The binder covered a mixed surface on a universal stress protein from Alphaproteobacteria. One part was a helix displaying hydrophobic and acidic side chains, and the rest consisted of neighboring strands and loops, where nonpolar patches lay among charged residues. The binder was a miniprotein of 82 residues. All structures and binding outcomes described here came from computation, and none was measured.

Target sequence: MLKNIMCPIDGSDCSFRALQHAAQLAKHLNAQLTVLIVVEFVVGRKDTLVNWDKQTIQSMQDQANQIATAAGVLETNIIVEKSRDVSFTIVDCAIEKDMDLIVMGASGKGGFKSFMLGSISNDVVRKSACPVTIVH

Starting binder sequence: MSKKKWKRYKRFLKKEKEIYKLIYKAMETGDWGEKVDNKEVLKKVEELLKYAEGFEGPTPQQIQDLKDVRDAAKENIKEEEQ

The two are predicted to dock like this:
Amino acid sequence: MLKNIMCPIDGSDCSFRALQHAAQLAKHLNAQLTVLIVVEFVVGRKDTLVNWDKQTIQSMQDQANQIATAAGVLETNIIVEKSRDVSFTIVDCAIEKDMDLIVMGASGKGGFKSFMLGSISNDVVRKSACPVTIVH
Amino acid sequence: MSKKKWKRYKRFLKKEKEIYKLIYKAMETGDWGEKVDNKEVLKKVEELLKYAEGFEGPTPQQIQDLKDVRDAAKENIKEEEQ
Repeated sequence: MLKNIMCPIDGSDCSFRALQHAAQLAKHLNAQLTVLIVVEFVVGRKDTLVNWDKQTIQSMQDQANQIATAAGVLETNIIVEKSRDVSFTIVDCAIEKDMDLIVMGASGKGGFKSFMLGSISNDVVRKSACPVTIVH
Repeated sequence: MSKKKWKRYKRFLKKEKEIYKLIYKAMETGDWGEKVDNKEVLKKVEELLKYAEGFEGPTPQQIQDLKDVRDAAKENIKEEEQ
């Protein structure tokens, strides 16, 4: 029985479509919804610093809450993790939190133009200890 | 990946995160004068590189990035001691 559903998001339209799907599943199955935001470290002492600032992270949290609320999910757990290895962090978080299902977008911010899986989703599918639903 | 390798890589990532927190805070605030503790960074990065010896979990890029941090910390320490 699915009781714990996790949806990693990165702010892309595809990730929010995946969250909408995950929230609908959580509502209909009466499962708990966990949203995971993985903030990748920027390594660039010599280069332009590129990272997700606090405002961007807050905006993602706000939009995630709006999507969950619109689907009727009353309480959503949002986790923000910083890591150099996004796919490992997704799988590890699912294991540590006893997730029954990962629901995630087929592509992220880098966006492939067709039905191809991005490198993150492909890695998660290959490494996950629980079922993974991919949303296009 | 075995449970043992998984746990070791998880520990590597945690230690790596601690190093980048020391550097990243200064970058985020824009206050480079305030305190990258270069001696602490050097100590931690050298320990992590030794921890990673013979371990296939980290990517070559992750290892090279740590070596670059090590070299930068050494240079900064030389400049501070002049």

In the starting model, the binder's first helix ran from the target's helix, where binder Trp6 lay against Phe88, Val91, Asp92 and Ile95, to the strand carrying target Phe41 and Val43. The binder's third helix reached target Val43, Arg45 and Arg84. Each step made one substitution in the binder and was compared with the working design, the best sequence up to that point.

Step 1, K10Y, was predicted to bind worse. Lys10, in the binder's first helix, had rested against target Phe88 and Asp92 and formed salt bridges with Asp92 and Glu96. The variant could not be placed reliably on the target, but losing a positive charge beside these acids was a likely cause.

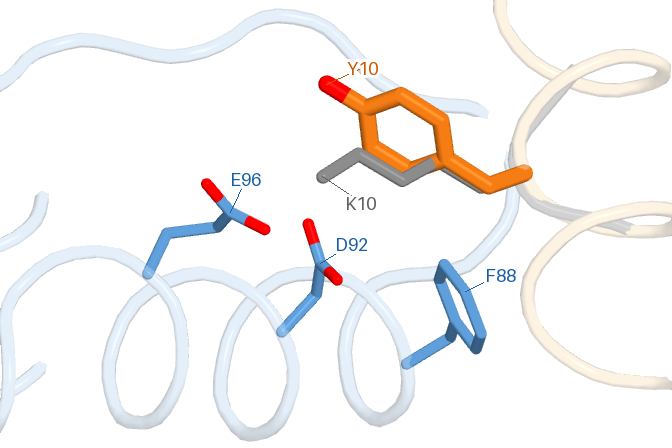
K10Y laid onto the earlier design's pose near target Phe88, Asp92 and Glu96, with the old side chain gray, the new one orange and target residues blue. Throughout, dashed lines are the polar contacts of just the one model drawn; some don't hold up in repeat predictions, and the text doesn't count them.

In step 2, Y9F came out behind in the prediction. Binder Tyr9, also in the first helix, had hydrogen-bonded to target Asp85 while lying against it and Phe88. The variant's position was uncertain. Since phenylalanine differs only in lacking the hydroxyl, the result suggested that the hydrogen bond mattered.

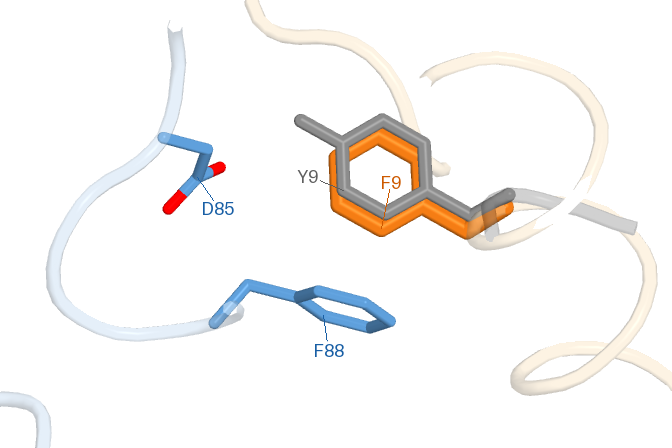
Y9F with target Asp85 and Phe88.

Y9W, in step 3, was predicted to destabilize the complex greatly. No dependable binding mode emerged. Tryptophan is aromatic and can donate a hydrogen bond, but its larger ring and differently placed donor probably could not reproduce tyrosine's fit against target Asp85 and Phe88.

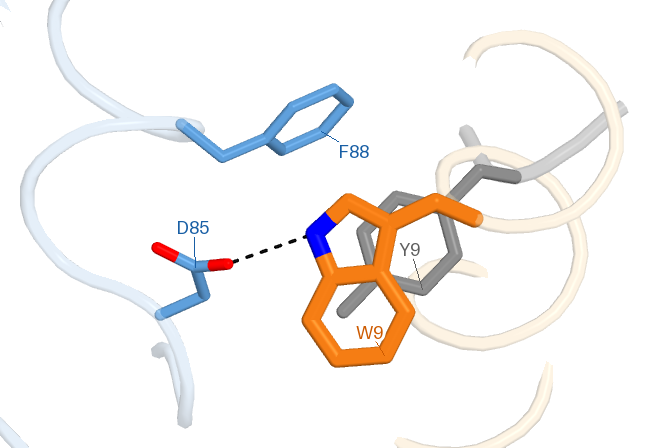
Y9W beside target Asp85 and Phe88.

Step 4 introduced E16H, which was predicted to bind much worse. Binder Glu16, midway along the first helix, had lain against Arg84 in a target loop. The new contacts could not be established, but a mostly neutral histidine would lack glutamate's attraction to that arginine.

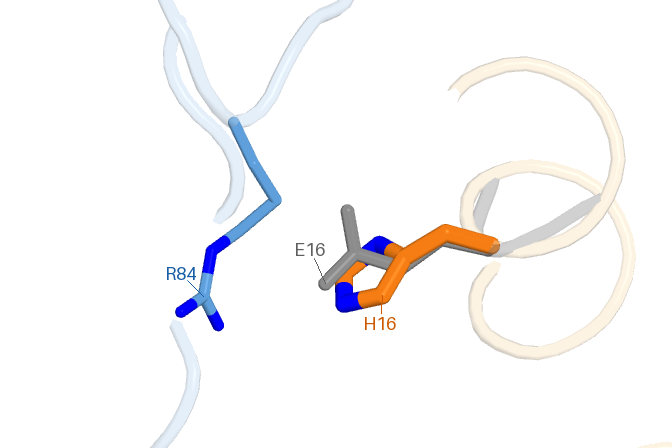
E16H laid onto the earlier design's pose, next to target Arg84.

With E16S in step 5, the design fell behind in the prediction. It too lacked a trustworthy placement. Both a ring and a small polar side chain had now fared worse than glutamate, which pointed to the value of its charge and reach near target Arg84.

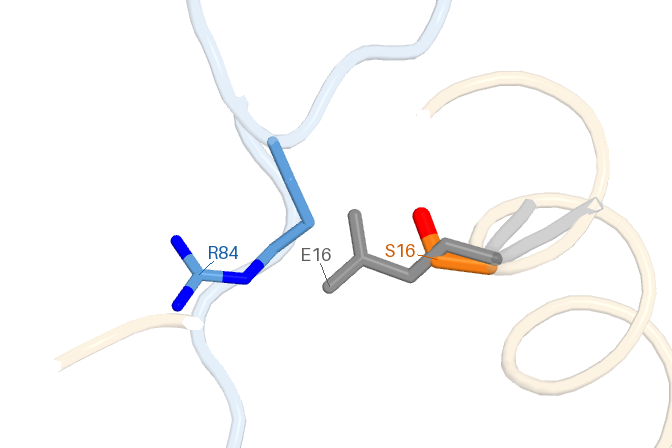
E16S and target Arg84.

D65L was predicted to destabilize the complex in step 6. Asp65, in the binder's third helix, had touched target Val43 and made a salt bridge with Arg84. Leucine might suit the valine but cannot pair with the arginine. That loss was a plausible explanation, although the model left the variant's position unresolved.

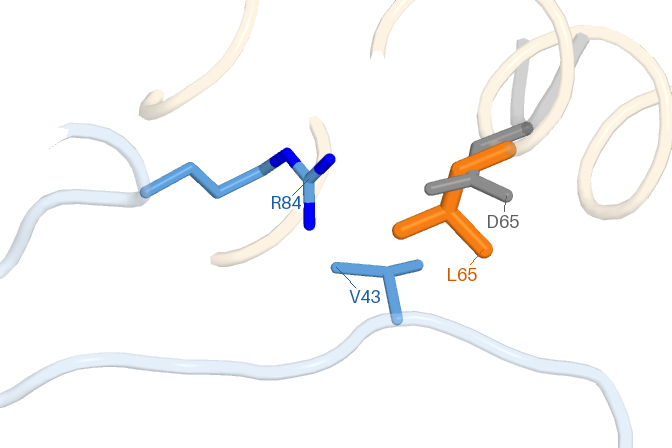
D65L with target Val43 and Arg84.

At step 7, Y9N came out far behind in the prediction. No clear binding arrangement was found. Asparagine can form hydrogen bonds, but it was probably too short to cover target Phe88 and reach Asp85 as tyrosine had.

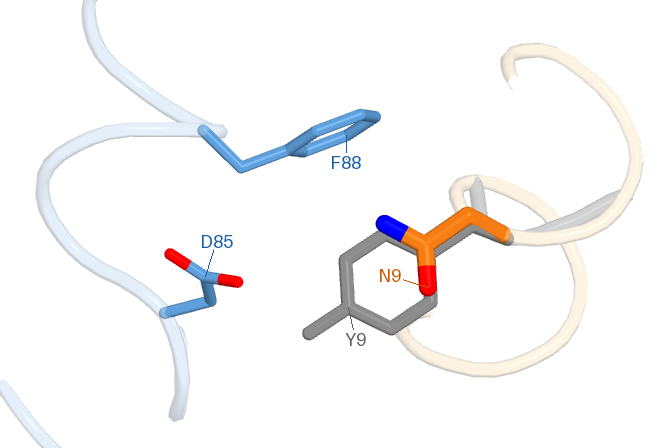
Y9N laid onto the earlier design's pose, near target Asp85 and Phe88.

Step 8, K10Q, was predicted to bind much worse. Glutamine retains polarity and much of lysine's length, yet cannot form salt bridges with target Asp92 and Glu96. Its contacts were uncertain, but the outcome again suggested a need for positive charge.

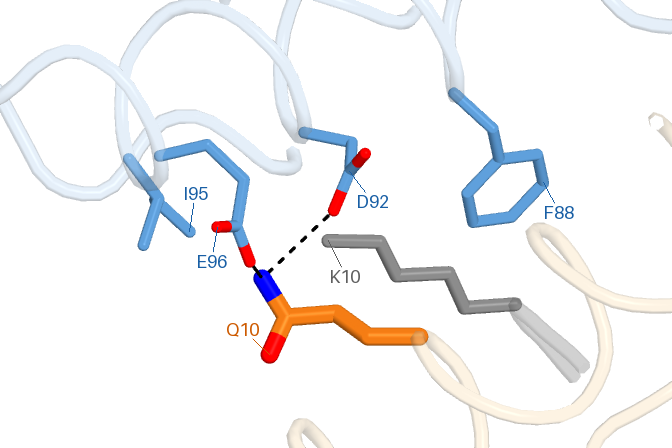
K10Q among target Phe88, Asp92, Ile95 and Glu96.

In step 9, Y9R was predicted to destabilize the complex severely. Arginine could in principle pair with target Asp85, but the variant did not settle into a reliable position. Taken together, the substitutions at binder position 9 implied that the site favored tyrosine's particular combination of ring and hydroxyl.

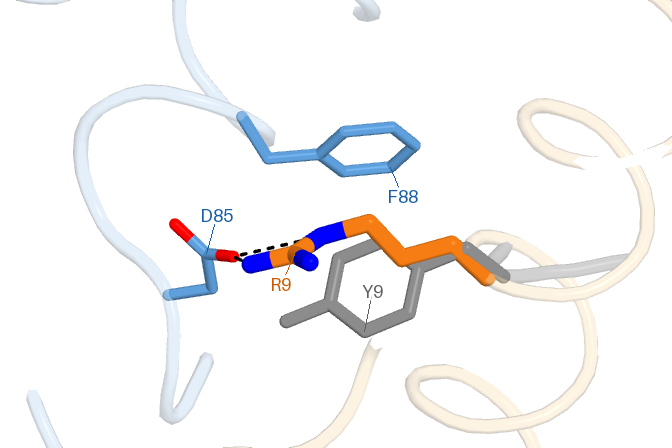
Y9R near target Asp85 and Phe88.

Y24F, in step 10, was predicted to bind better. Binder Tyr24, late in the first helix, had only grazed target Lys82, and the phenylalanine just brushed Leu49 instead. Elsewhere, binder Trp6 lost its contact with target Ile95. These changes did not explain the gain well, though a more hydrophobic ring may have suited the leucine's surroundings. Y24F entered the working design.

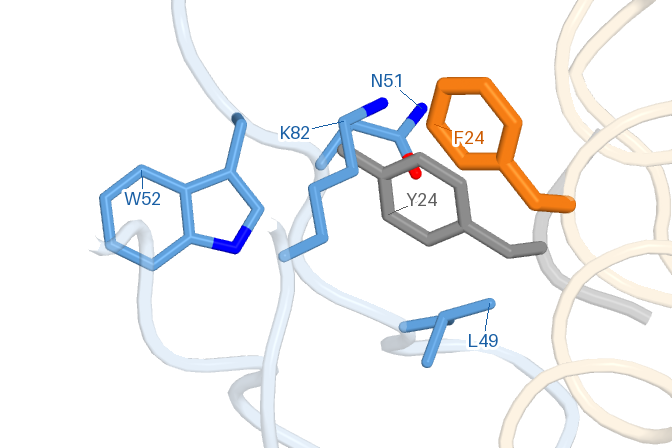
Y24F with target Leu49, Asn51, Trp52 and Lys82.

Step 11 added L13E, and the variant came out far behind in the prediction. Leu13, in the binder's first helix, had nestled against target Asp85 and Phe88. The variant's placement was doubtful, but glutamate would remove hydrophobic cover from the ring and bring a repelling charge close to the aspartate.

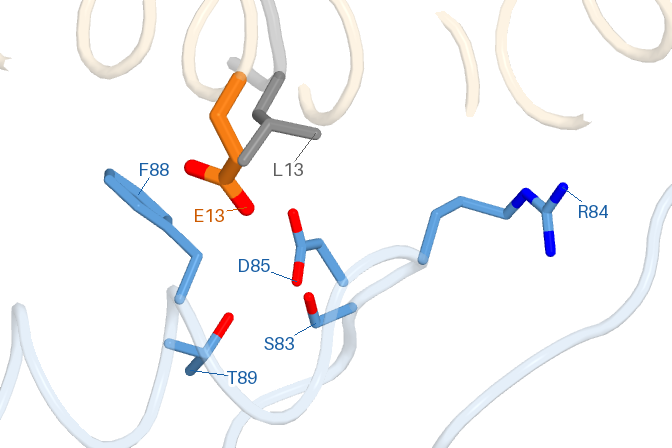
L13E among target Ser83, Arg84, Asp85, Phe88 and Thr89.

In step 12, Y20A was predicted to stabilize the complex greatly. Tyr20, in the binder's first helix, had leaned on target Val43. Alanine touched Phe41 instead, and Val69 of the binder's third helix came into contact with Val43. The bulky ring may have been keeping the helices from seating closely on this hydrophobic strand. The working design now carried Y24F+Y20A.

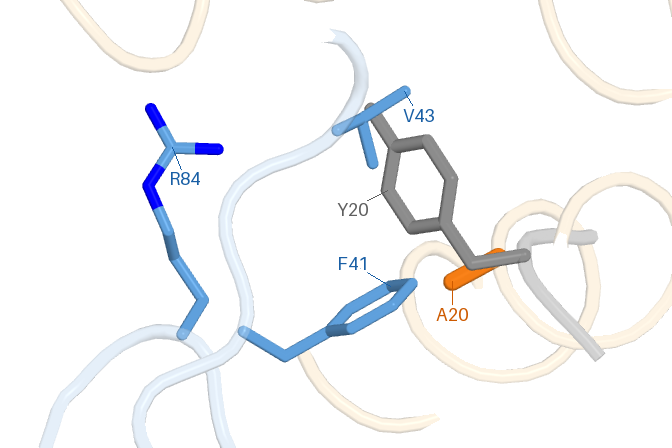
Y20A beside target Phe41, Val43 and Arg84.

K10F, in step 13, was predicted to bind much worse. The phenylalanine still lay against target Phe88 and Asp92, but the salt bridges to Asp92 and Glu96 were gone. Packing apparently could not replace charge pairing, in agreement with the tyrosine and glutamine results at this position.

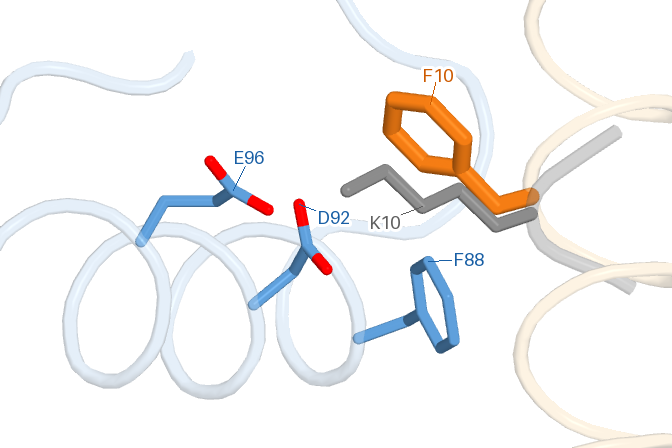
K10F with target Phe88, Asp92 and Glu96.

With Q62M, step 14 came out ahead in the prediction. Position 62, in the binder's third helix, touched target Arg84 both before and after, so no new partner accounted for the gain. Flexible, nonpolar methionine may have fitted better along the arginine's hydrocarbon stem. It was kept, making the working design Y24F+Y20A+Q62M.

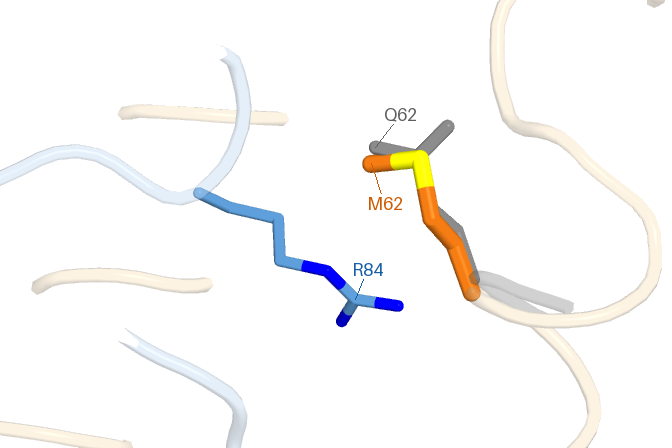
Q62M next to target Arg84.

Step 15, K21Y, left predicted binding about the same. Neither side chain at this position in the binder's first helix made lasting contact with the target, which probably explained the tolerance. Binder Glu16 picked up a contact with target Phe41, to no clear benefit, and Lys21 was retained.

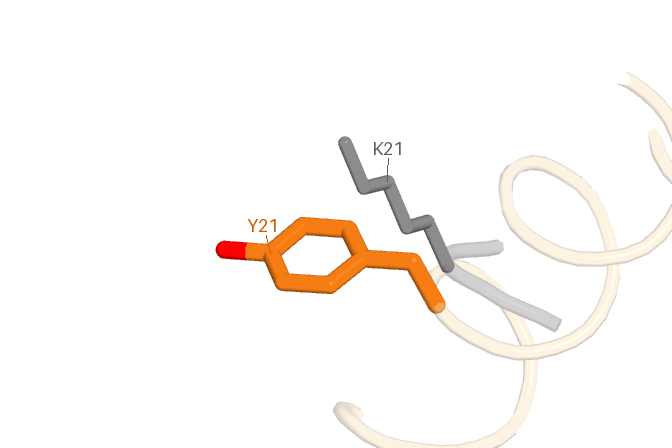
K21Y, with no target residue close enough to be drawn.

In step 16, A72G came out roughly level in the prediction. Ala72, in the binder's third helix, had rested on target Arg45, which glycine scarcely reached. Binder Glu16 gained contact with target Phe41 but lost a salt bridge to Arg84 that it had acquired in the working design. These shifts may have been minor or offsetting, and Ala72 stayed.

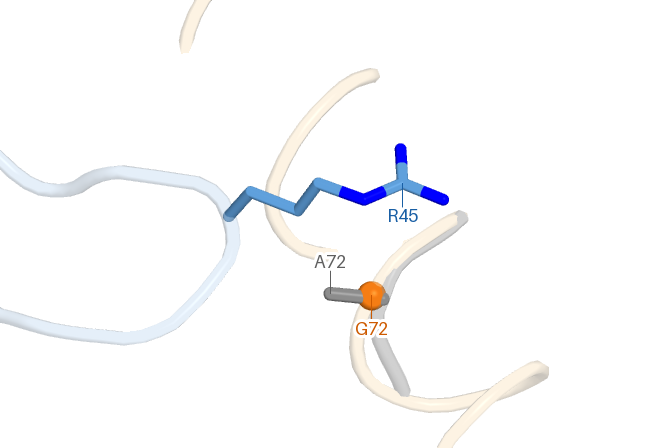
A72G and target Arg45.

The best design overall was Y24F+Y20A+Q62M, which was predicted to bind far better than the start and had a confidently modelled interface.

Final binder sequence: MSKKKWKRYKRFLKKEKEIAKLIFKAMETGDWGEKVDNKEVLKKVEELLKYAEGFEGPTPQMIQDLKDVRDAAKENIKEEEQ

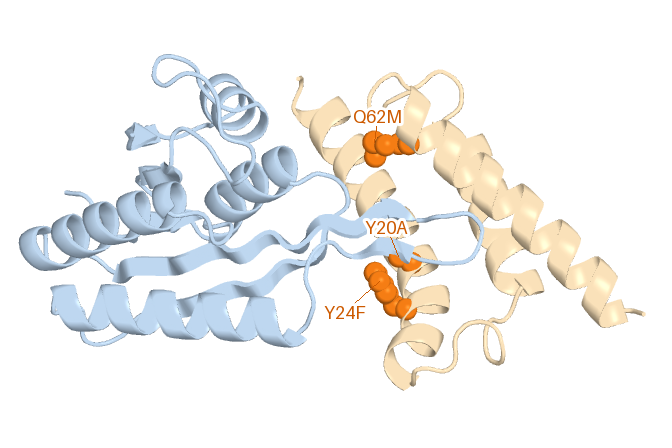
The whole final complex, with the target pale blue, the binder pale orange and the side chains that differ from the start as orange spheres.

On the target's helix and the loop before it, the predictions favored hydrophobic cover for Phe88 combined with well-placed polar groups. That meant tyrosine at binder position 9 to hydrogen-bond with target Asp85, leucine at 13, and a positive lysine at 10 for target Asp92 and Glu96. Binder Trp6 also covered this helix, although it was never varied. Around target Arg84, the predictions preferred acids at binder positions 16 and 65, with methionine at 62.

Toward the target's strands, they favored a small side chain at binder position 20, with Ala20 against target Phe41 and binder Val69 against Val43 and Gly44. Phenylalanine was preferred to tyrosine at 24, where it finally lay on target Thr48 and Val50. Binder positions 21 and 72 tolerated the substitutions tried. The things to avoid, according to the predictions, were replacing the tyrosine at 9, removing the charges at 10, 16 or 65, putting an acid at 13, and leaving a bulky ring at 20.